# Variants of a minibinder designed against a DUF2808 domain-containing protein

The target was a DUF2808 domain-containing protein from Cyanophyceae.

Target sequence: MRFLPLLTLTLGVSSLSGLALTPSALSQQLPYPENSTFFTGEPPSLVSADTPDSSVGWPEPHYYFTLNLPASSKESLAKITIAPEMSGDPISFNLSKTQAFQGTSKSKGEDLTLQSVTQDKDTQLINVVFASPVPPGTTFTVVLQPFNNPWESGTYLFTVQAFPAAENPIGIDLGVGRFTFYRRF

Starting binder sequence: MKTIEVESDKGIIEFYKANLVELNGKEFIVLYAVSGKTYFVDEDGYAQEVEEFKSLKFTKESLEKIKEAAQ

Here is the predicted structure of the unmutated complex.
Amino acid sequence: MRFLPLLTLTLGVSSLSGLALTPSALSQQLPYPENSTFFTGEPPSLVSADTPDSSVGWPEPHYYFTLNLPASSKESLAKITIAPEMSGDPISFNLSKTQAFQGTSKSKGEDLTLQSVTQDKDTQLINVVFASPVPPGTTFTVVLQPFNNPWESGTYLFTVQAFPAAENPIGIDLGVGRFTFYRRF
Amino acid sequence: MKTIEVESDKGIIEFYKANLVELNGKEFIVLYAVSGKTYFVDEDGYAQEVEEFKSLKFTKESLEKIKEAAQ
Repeated sequence: MRFLPLLTLTLGVSSLSGLALTPSALSQQLPYPENSTFFTGEPPSLVSADTPDSSVGWPEPHYYFTLNLPASSKESLAKITIAPEMSGDPISFNLSKTQAFQGTSKSKGEDLTLQSVTQDKDTQLINVVFASPVPPGTTFTVVLQPFNNPWESGTYLFTVQAFPAAENPIGIDLGVGRFTFYRRF
Repeated sequence: MKTIEVESDKGIIEFYKANLVELNGKEFIVLYAVSGKTYFVDEDGYAQEVEEFKSLKFTKESLEKIKEAAQ
């Protein structure tokens, strides 16, 4: 050690809890804004995205997005976003029918109460906000209900992100859900 | 689980996930290591272990692997 740390620099000494929030001139050495929170430990993952209702034009289908927030995550999950790619035949969602529950479609647990479900008119991004943050060690499913399946056959892509329960959350990309729709003659 | 090994001035880090983040007009990458440690990596390969005052520098080649994994 060639340099004694200056006590007037609270950086490093106060970093026990990520105290990168010190308001000194040293705050510019930190790579992220003050009070920003991102998933630490093991981040959430997208386990599956599927639908049993795979026929084109099928009325009131159910799109299941199953996620896992590992027990080793240090954050609870407050929100997910689901963004349909704007390609093929547009899919319109009945947002008031959106549901969430613990477990999977094959092993459904307790319902999860949603605080809000909204969709951005320009980007089509669907925001699903949980009334209570989903705790680490939880597998859960969000169910979207379109008014109908698209009329064009093919594969439709949905980008999924998750956000920790925090004042200034930083989202994580969980990848893409793929839904394939077929004509049934 | 797919993992990638990358070289820094503090040794080899094995990671399994990289998340691209844009903050204040700059791009950063959150790197999730197999060790359970999380790193915040800037666009030049300078990095810091989250919750610790431990800085490291990734090699140019390793930084390219990290950026590709974050896409």

All structures and outcomes were computed, so each verdict reflects a predicted interface and none an experiment.

## Variant 1: Y32W

Y32W, in the binder's third strand, underperformed its parent, the starting design, in silico. Binder Tyr32 had hydrogen-bonded to the backbone of target Phe39 and packed against Phe39, Pro43 and Ile172. Tryptophan kept the hydrogen bond and the packing on Pro43 and Ile172, but no longer packed against Phe39. Binder Leu23 also lost contact with target Pro33. The larger indole ring probably fitted this site less closely than the phenol. The parent was retained.

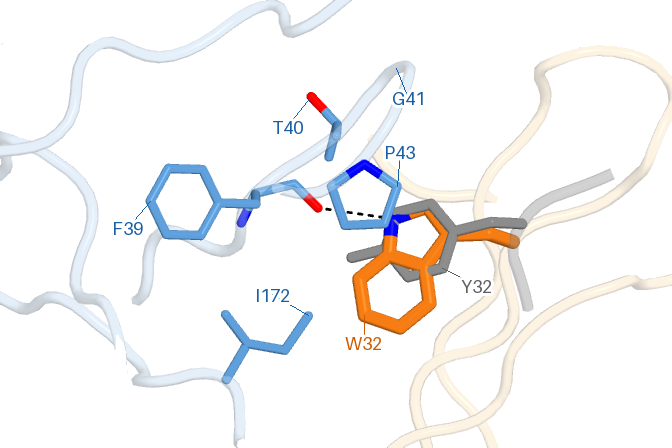
Y32W beside target Phe39, Thr40, Gly41, Pro43 and Ile172, with the old side chain in gray, the new one in orange and target residues in blue. In every panel, a dashed line is a polar contact in that particular model; the text counts only contacts that most of the models share.

## Variant 2: Y32M

With Y32M, predicted binding was weaker than for the parent. Methionine packed against target Phe39, Thr40 and Pro43, but gave up the backbone hydrogen bond and the contact with Ile172. The pose shifted, bringing binder Met1 and Lys17 against target Pro43 and binder Tyr16 against Glu42, while binder Phe40 left target Pro31. These gains evidently did not make up for tyrosine, which combines a rigid packing surface with a hydrogen-bond donor. The change was discarded.

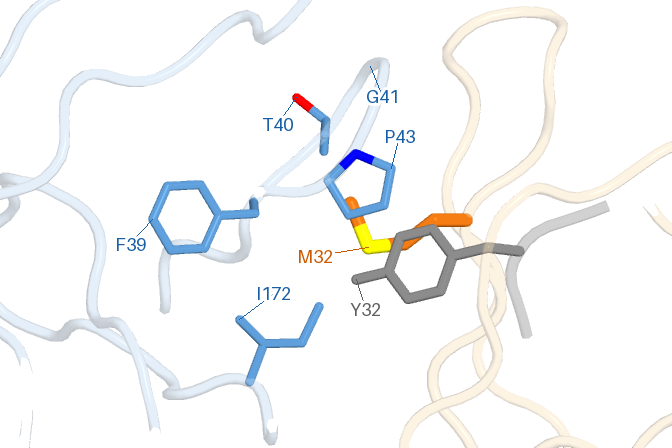
Y32M with target Phe39, Thr40, Gly41, Pro43 and Ile172.

## Variant 3: Y16F

Y16F, in the second strand, left predicted binding essentially unchanged. Phenylalanine packed against target Pro43 as tyrosine had, although the pose moved and binder Phe28 lost contact with target Pro31. The hydroxyl at position 16 therefore seemed to contribute little at this stage. Tyr16 was kept.

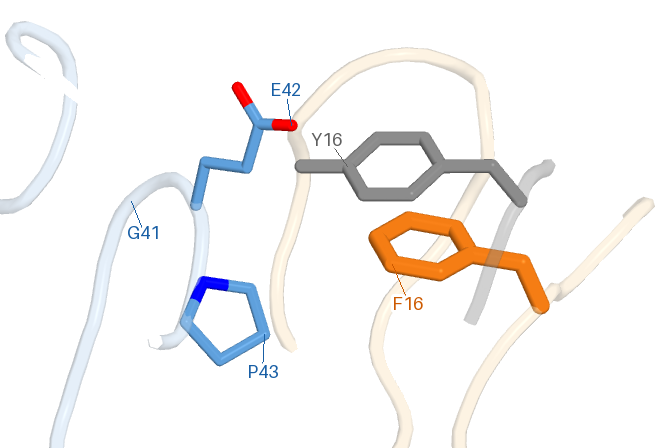
Y16F near target Gly41, Glu42 and Pro43.

## Variant 4: F40Q

The F40Q variant, altered in the fourth strand, underperformed the parent by a wide margin in silico. Binder Phe40 had rested against target Pro31, Tyr32 and Phe38, a loop surface made of rings. With glutamine, the complex could not be modelled reliably. A flexible, polar amide is a poor substitute for a phenyl ring on such a surface, and the result suggested that Phe40 was a hydrophobic anchor. The parent stood.

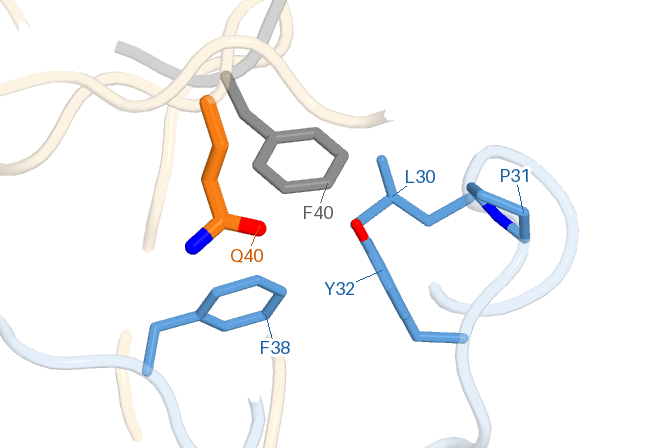
F40Q with target Leu30, Pro31, Tyr32 and Phe38.

## Variant 5: N19D, Y32F and F53K

Combining N19D, Y32F and F53K made predicted binding much weaker. In the parent, binder Asn19 in the second strand had hydrogen-bonded to the backbone of target Gly171 and Asp173 and packed against Ile172. Binder Tyr32 had bonded to the Phe39 backbone, whereas Phe53 in the sixth strand had made no consistent contact.

The variant had no dependable pose. Aspartate lacks the donor group of asparagine and would place a negative charge near target Asp173, and phenylalanine lacks the hydroxyl of tyrosine. Either change could have been damaging, but their effects could not be separated from each other or from F53K. None was kept.

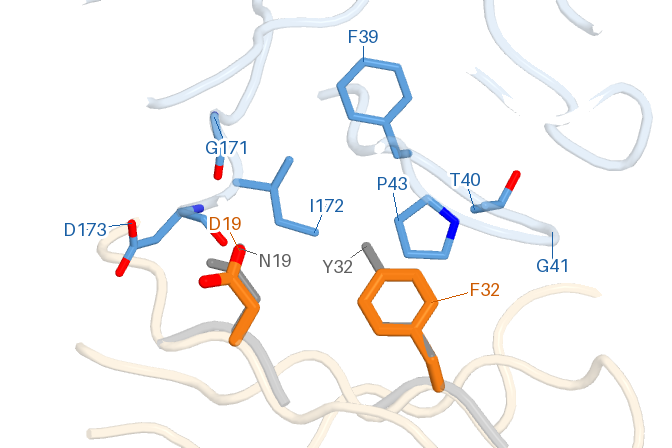
Y32F and N19D, laid onto the parent's pose, with target Phe39, Thr40, Gly41, Pro43, Gly171, Ile172 and Asp173.

## Variant 6: F53E

F53E outperformed the parent in silico. Neither phenylalanine nor glutamate at this sixth-strand position made persistent contact with the target, so the contacts did not explain the gain. An indirect effect on the binder's surface charge or conformation was possible. This variant became the parent.

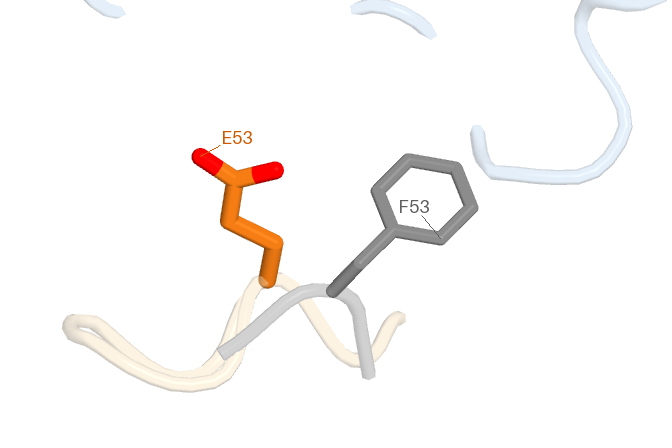
F53E, with the old binder laid onto the new pose and no target residue close enough to be drawn.

## Variant 7: N19E

Predicted binding was far weaker with N19E. Binder Asn19 had packed on target Ile172 and bonded to the backbone on either side of it, but the glutamate variant could not be placed with confidence. As with the earlier aspartate, a carboxylate here would lie against a hydrophobic side chain and close to the acidic Asp173. This single change suggested that the site tolerated negative charge poorly. Asn19 was retained.

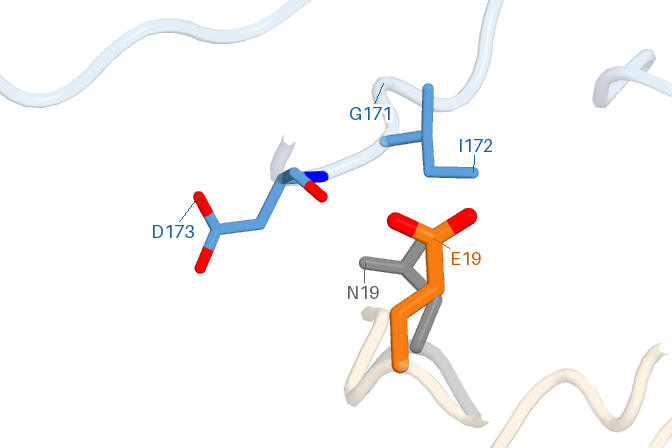
N19E, laid onto the parent's pose, beside target Gly171, Ile172 and Asp173.

## Variant 8: V21I, F40Y and E53Y

The variant carrying V21I, F40Y and E53Y underperformed in silico. In the second strand, binder Ile21 packed against target Ile170, as valine had. Binder Phe40 had contacted target Tyr32 and Phe38 in this parent, whereas Tyr40, in a shifted pose, contacted Leu30 and Tyr32. Position 53 remained away from the interface. Losing the Phe38 contact may have mattered, as may giving up the favorable Glu53, but no single change could be blamed. All three were dropped.

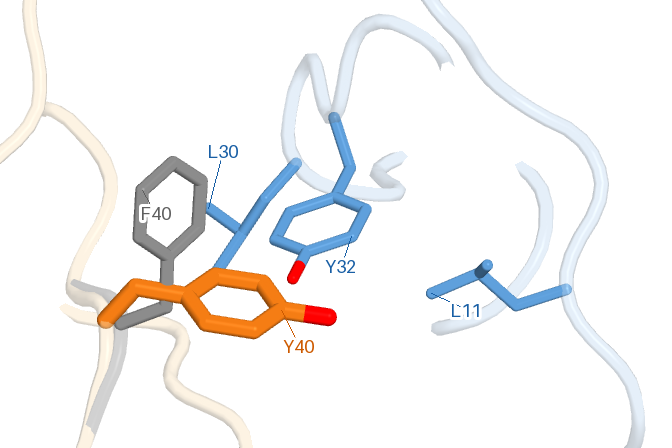
F40Y, with the old binder laid onto the new pose, near target Leu11, Leu30 and Tyr32.

## Variant 9: S55H

S55H, in the sixth strand, performed on a par with the parent in silico. Binder Ser55 had hydrogen-bonded to the backbone of target Ser27, while histidine made no lasting contact. The salt bridge between binder Glu51 and target Lys74 also disappeared. Neither polar interaction appeared essential, possibly because water competes well for such partners. The parent was kept.

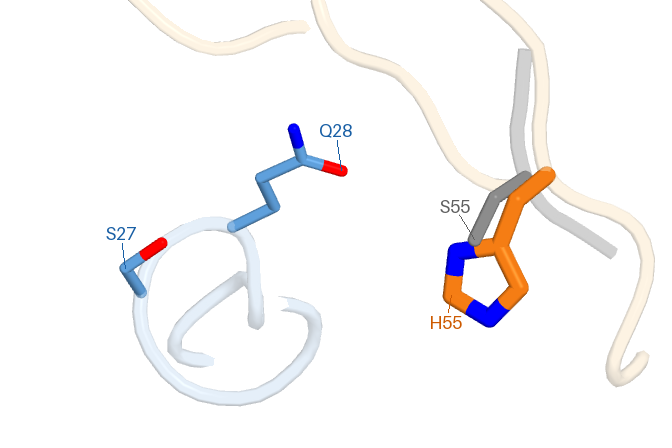
S55H near target Ser27 and Gln28.

## Variant 10: T38Q, F40N and S55N

Together, T38Q, F40N and S55N gave much weaker predicted binding. In the parent's fourth strand, Thr38 had packed against target Phe38 and Thr40, and Phe40 against target Tyr32 and Phe38. Binder Ser55 had bonded to the Ser27 backbone. No reliable arrangement of the complex emerged once all three were amides. F40N resembled F40Q in replacing the ring with a polar group and was a plausible cause, although the other changes may have contributed. The variant was set aside.

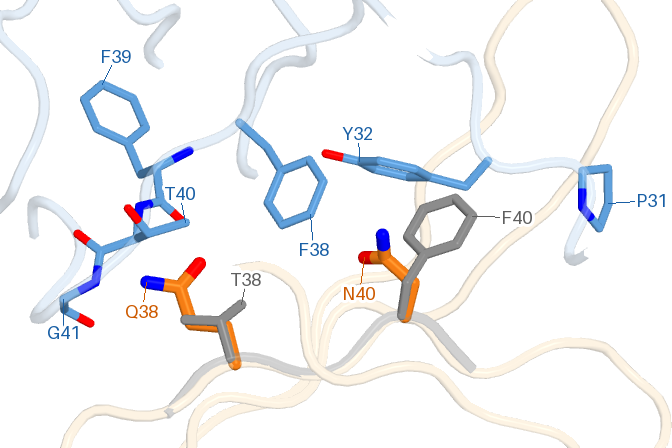
F40N and T38Q, laid onto the parent's pose, with target Pro31, Tyr32, Phe38, Phe39, Thr40 and Gly41.

## Variant 11: F28I

F28I, in the third strand, made no appreciable difference to predicted binding. Binder Phe28 had packed against target Pro31, while isoleucine only grazed Pro31 and Phe38. The salt bridge from binder Glu51 to target Lys74 was again lost without a clear penalty. Unlike Phe40, this ring seemed dispensable, but replacing it brought no benefit and the parent was retained.

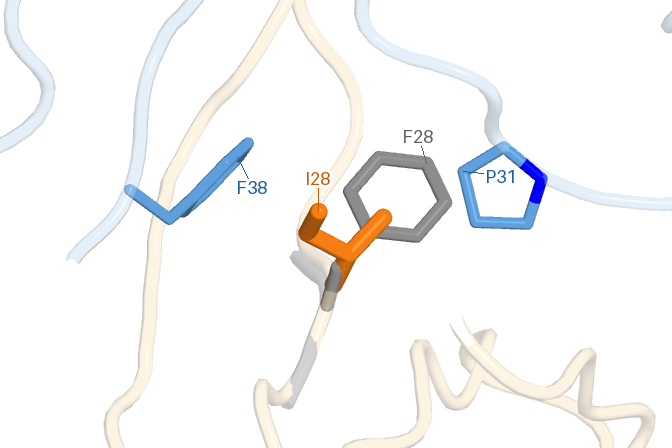
F28I with target Pro31 and Phe38.

## Variant 12: V50S

The loop change V50S matched the parent in silico. Binder Val50 had packed against target Phe38, and the smaller, polar serine merely brushed Thr40. Meanwhile, binder Phe28 gained contacts with target Tyr32 and Phe38, which may have compensated by keeping that aromatic surface covered. The change was not carried forward.

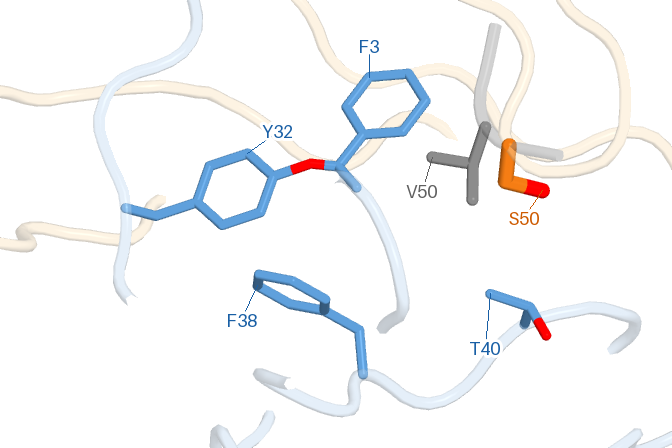
V50S near target Phe3, Tyr32, Phe38 and Thr40.

## Variant 13: E49D

Predicted binding was stronger with E49D, in the fifth strand. Neither acidic residue engaged the target consistently. However, the pose shifted and nearby binder Glu51 gained packing against target Lys74. Shortening the side chain while preserving its charge may have helped to position the adjoining loop, although any such effect was indirect. The variant became the parent, now carrying F53E and E49D.

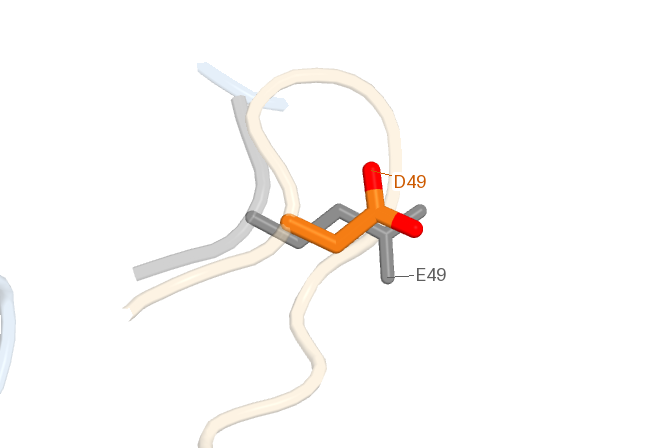
E49D, with no target residue close enough to be drawn.

## Variant 14: T38E

T38E heavily underperformed the parent in silico. Binder Thr38 had packed against target Thr40, and with glutamate the prediction gave no trustworthy pose. Threonine is compact and well suited to a strand, whereas a longer, charged side chain may have crowded the target loop or been poorly solvated against it. The earlier variant containing T38Q was consistent with a preference for a small residue. Thr38 stayed.

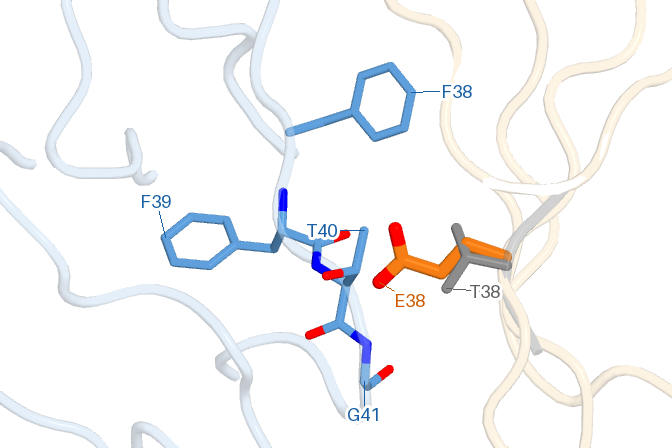
T38E, laid onto the parent's pose, beside target Phe38, Phe39, Thr40 and Gly41.

## Variant 15: L20K, Y32W and S55F

With L20K, Y32W and S55F, predicted binding was far weaker. Binder positions 20 and 55 made no regular contact before or after the changes. Trp32 again kept the hydrogen bond to target Phe39 and the packing on Pro43 and Ile172, but lost the packing on Phe39.

The pose shifted and contacts along the binder's second strand loosened. Lys17 lost its packing on target Ile172 and its hydrogen bond to the Asp173 backbone, moving against Pro43, and Asn19 lost its bond to Gly171. Y32W had been unfavorable alone and probably contributed, but the larger loss could not be assigned to one change. The parent was retained.

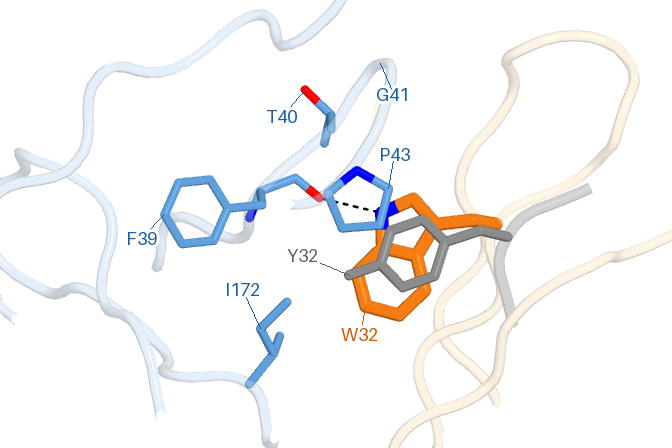
Y32W in this variant, with target Phe39, Thr40, Gly41, Pro43 and Ile172.

## Variant 16: D49H

D49H underperformed the parent in silico. Histidine, like aspartate, had no stable contact with the target, but the pose moved. Binder Gln48 lost its packing on target Leu30, and binder Glu51 its packing on Lys74. This supported the inference that position 49 acted through its neighbors, with a short acidic residue the most favorable of those tried. Asp49 was kept.

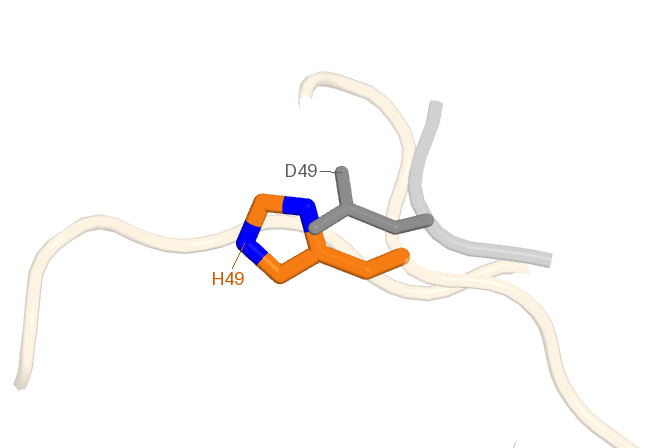
D49H, with no target residue near enough to be shown.

## Variant 17: N19L, Q48V and S55F

The combination of N19L, Q48V and S55F outperformed the parent by a large margin in silico. Binder Leu19 gave up asparagine's hydrogen bonds to target Gly171 and Asp173, kept the packing on Ile172 and added Pro43. In the fifth strand, Gln48 had packed against target Leu30 and Pro31, whereas Val48 packed against Leu30 and Tyr32. Binder Phe55 reached target Gln29 and Leu30, where serine had made no steady contact in this parent.

In the shifted pose, binder Leu20 formed a backbone-to-backbone hydrogen bond with target Asp173, and binder Val21 packed on Ile172. Binder Tyr16 moved from target Pro43 to Glu42, and Lys17 released Ile172 and Asp173.

All three changes put nonpolar side chains against largely nonpolar target surface, which probably explained the gain, but none was tested alone. Phe55 had not reached the target in variant 15, so its contacts apparently depended on the accompanying changes. All three were carried forward.

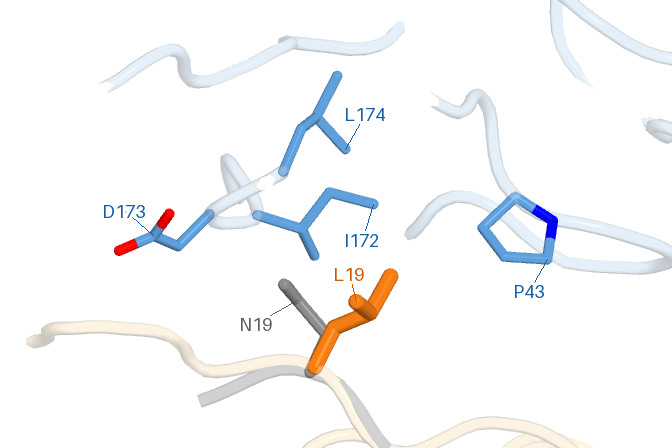
N19L, with the old binder laid onto the new pose, beside target Pro43, Ile172, Asp173 and Leu174.

## Final design

Variant 17 was the best design overall, carrying N19L, Q48V, E49D, F53E and S55F. Its interface was modelled with confidence, and its predicted binding was much stronger than that of the starting design.

Final binder sequence: MKTIEVESDKGIIEFYKALLVELNGKEFIVLYAVSGKTYFVDEDGYAVDVEEEKFLKFTKESLEKIKEAAQ

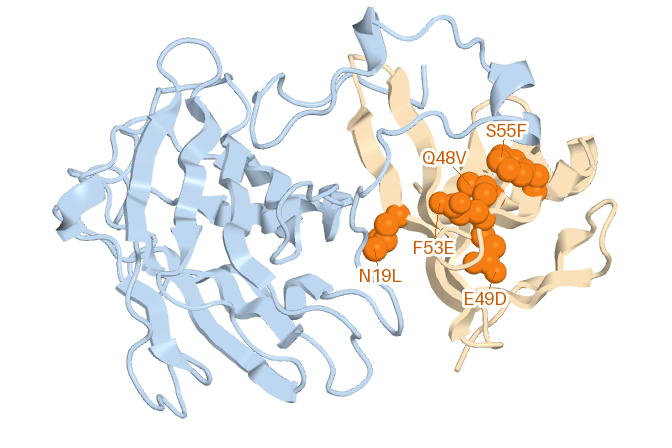
The whole final complex, with the target in pale blue, the binder in pale orange and side chains that differ from the start as orange spheres.

## What the predictions favored for this target

The predictions favored nonpolar coverage of two target regions, supported by hydrogen bonds to the target backbone. The first comprised loop residues Gln29 to Tyr32 and Phe38. Binder Phe40 appeared to anchor it, accompanied by Val30, Val48, Val50 and Phe55, with a compact Thr38 against neighboring target Thr40.

The second comprised target Phe39, Pro43 and Ile170 to Asp173. Here the preferred residue at binder position 32 was tyrosine, which both packed on Phe39 and bonded to its backbone. Aliphatic side chains at binder positions 19, 21 and 23 covered Pro43, Ile172 and Ile170, while the Leu20 backbone paired with the target strand at Asp173.

Outside the direct contacts, binder Asp49 and Glu53 were favored for reasons that remained uncertain. Binder positions 16, 28 and 50 tolerated the substitutions tried, and the salt bridge to target Lys74 appeared optional. The predictions argued against polar amides at binder position 40, acidic residues at 19, glutamate at 38, tryptophan or methionine at 32, and histidine at 49.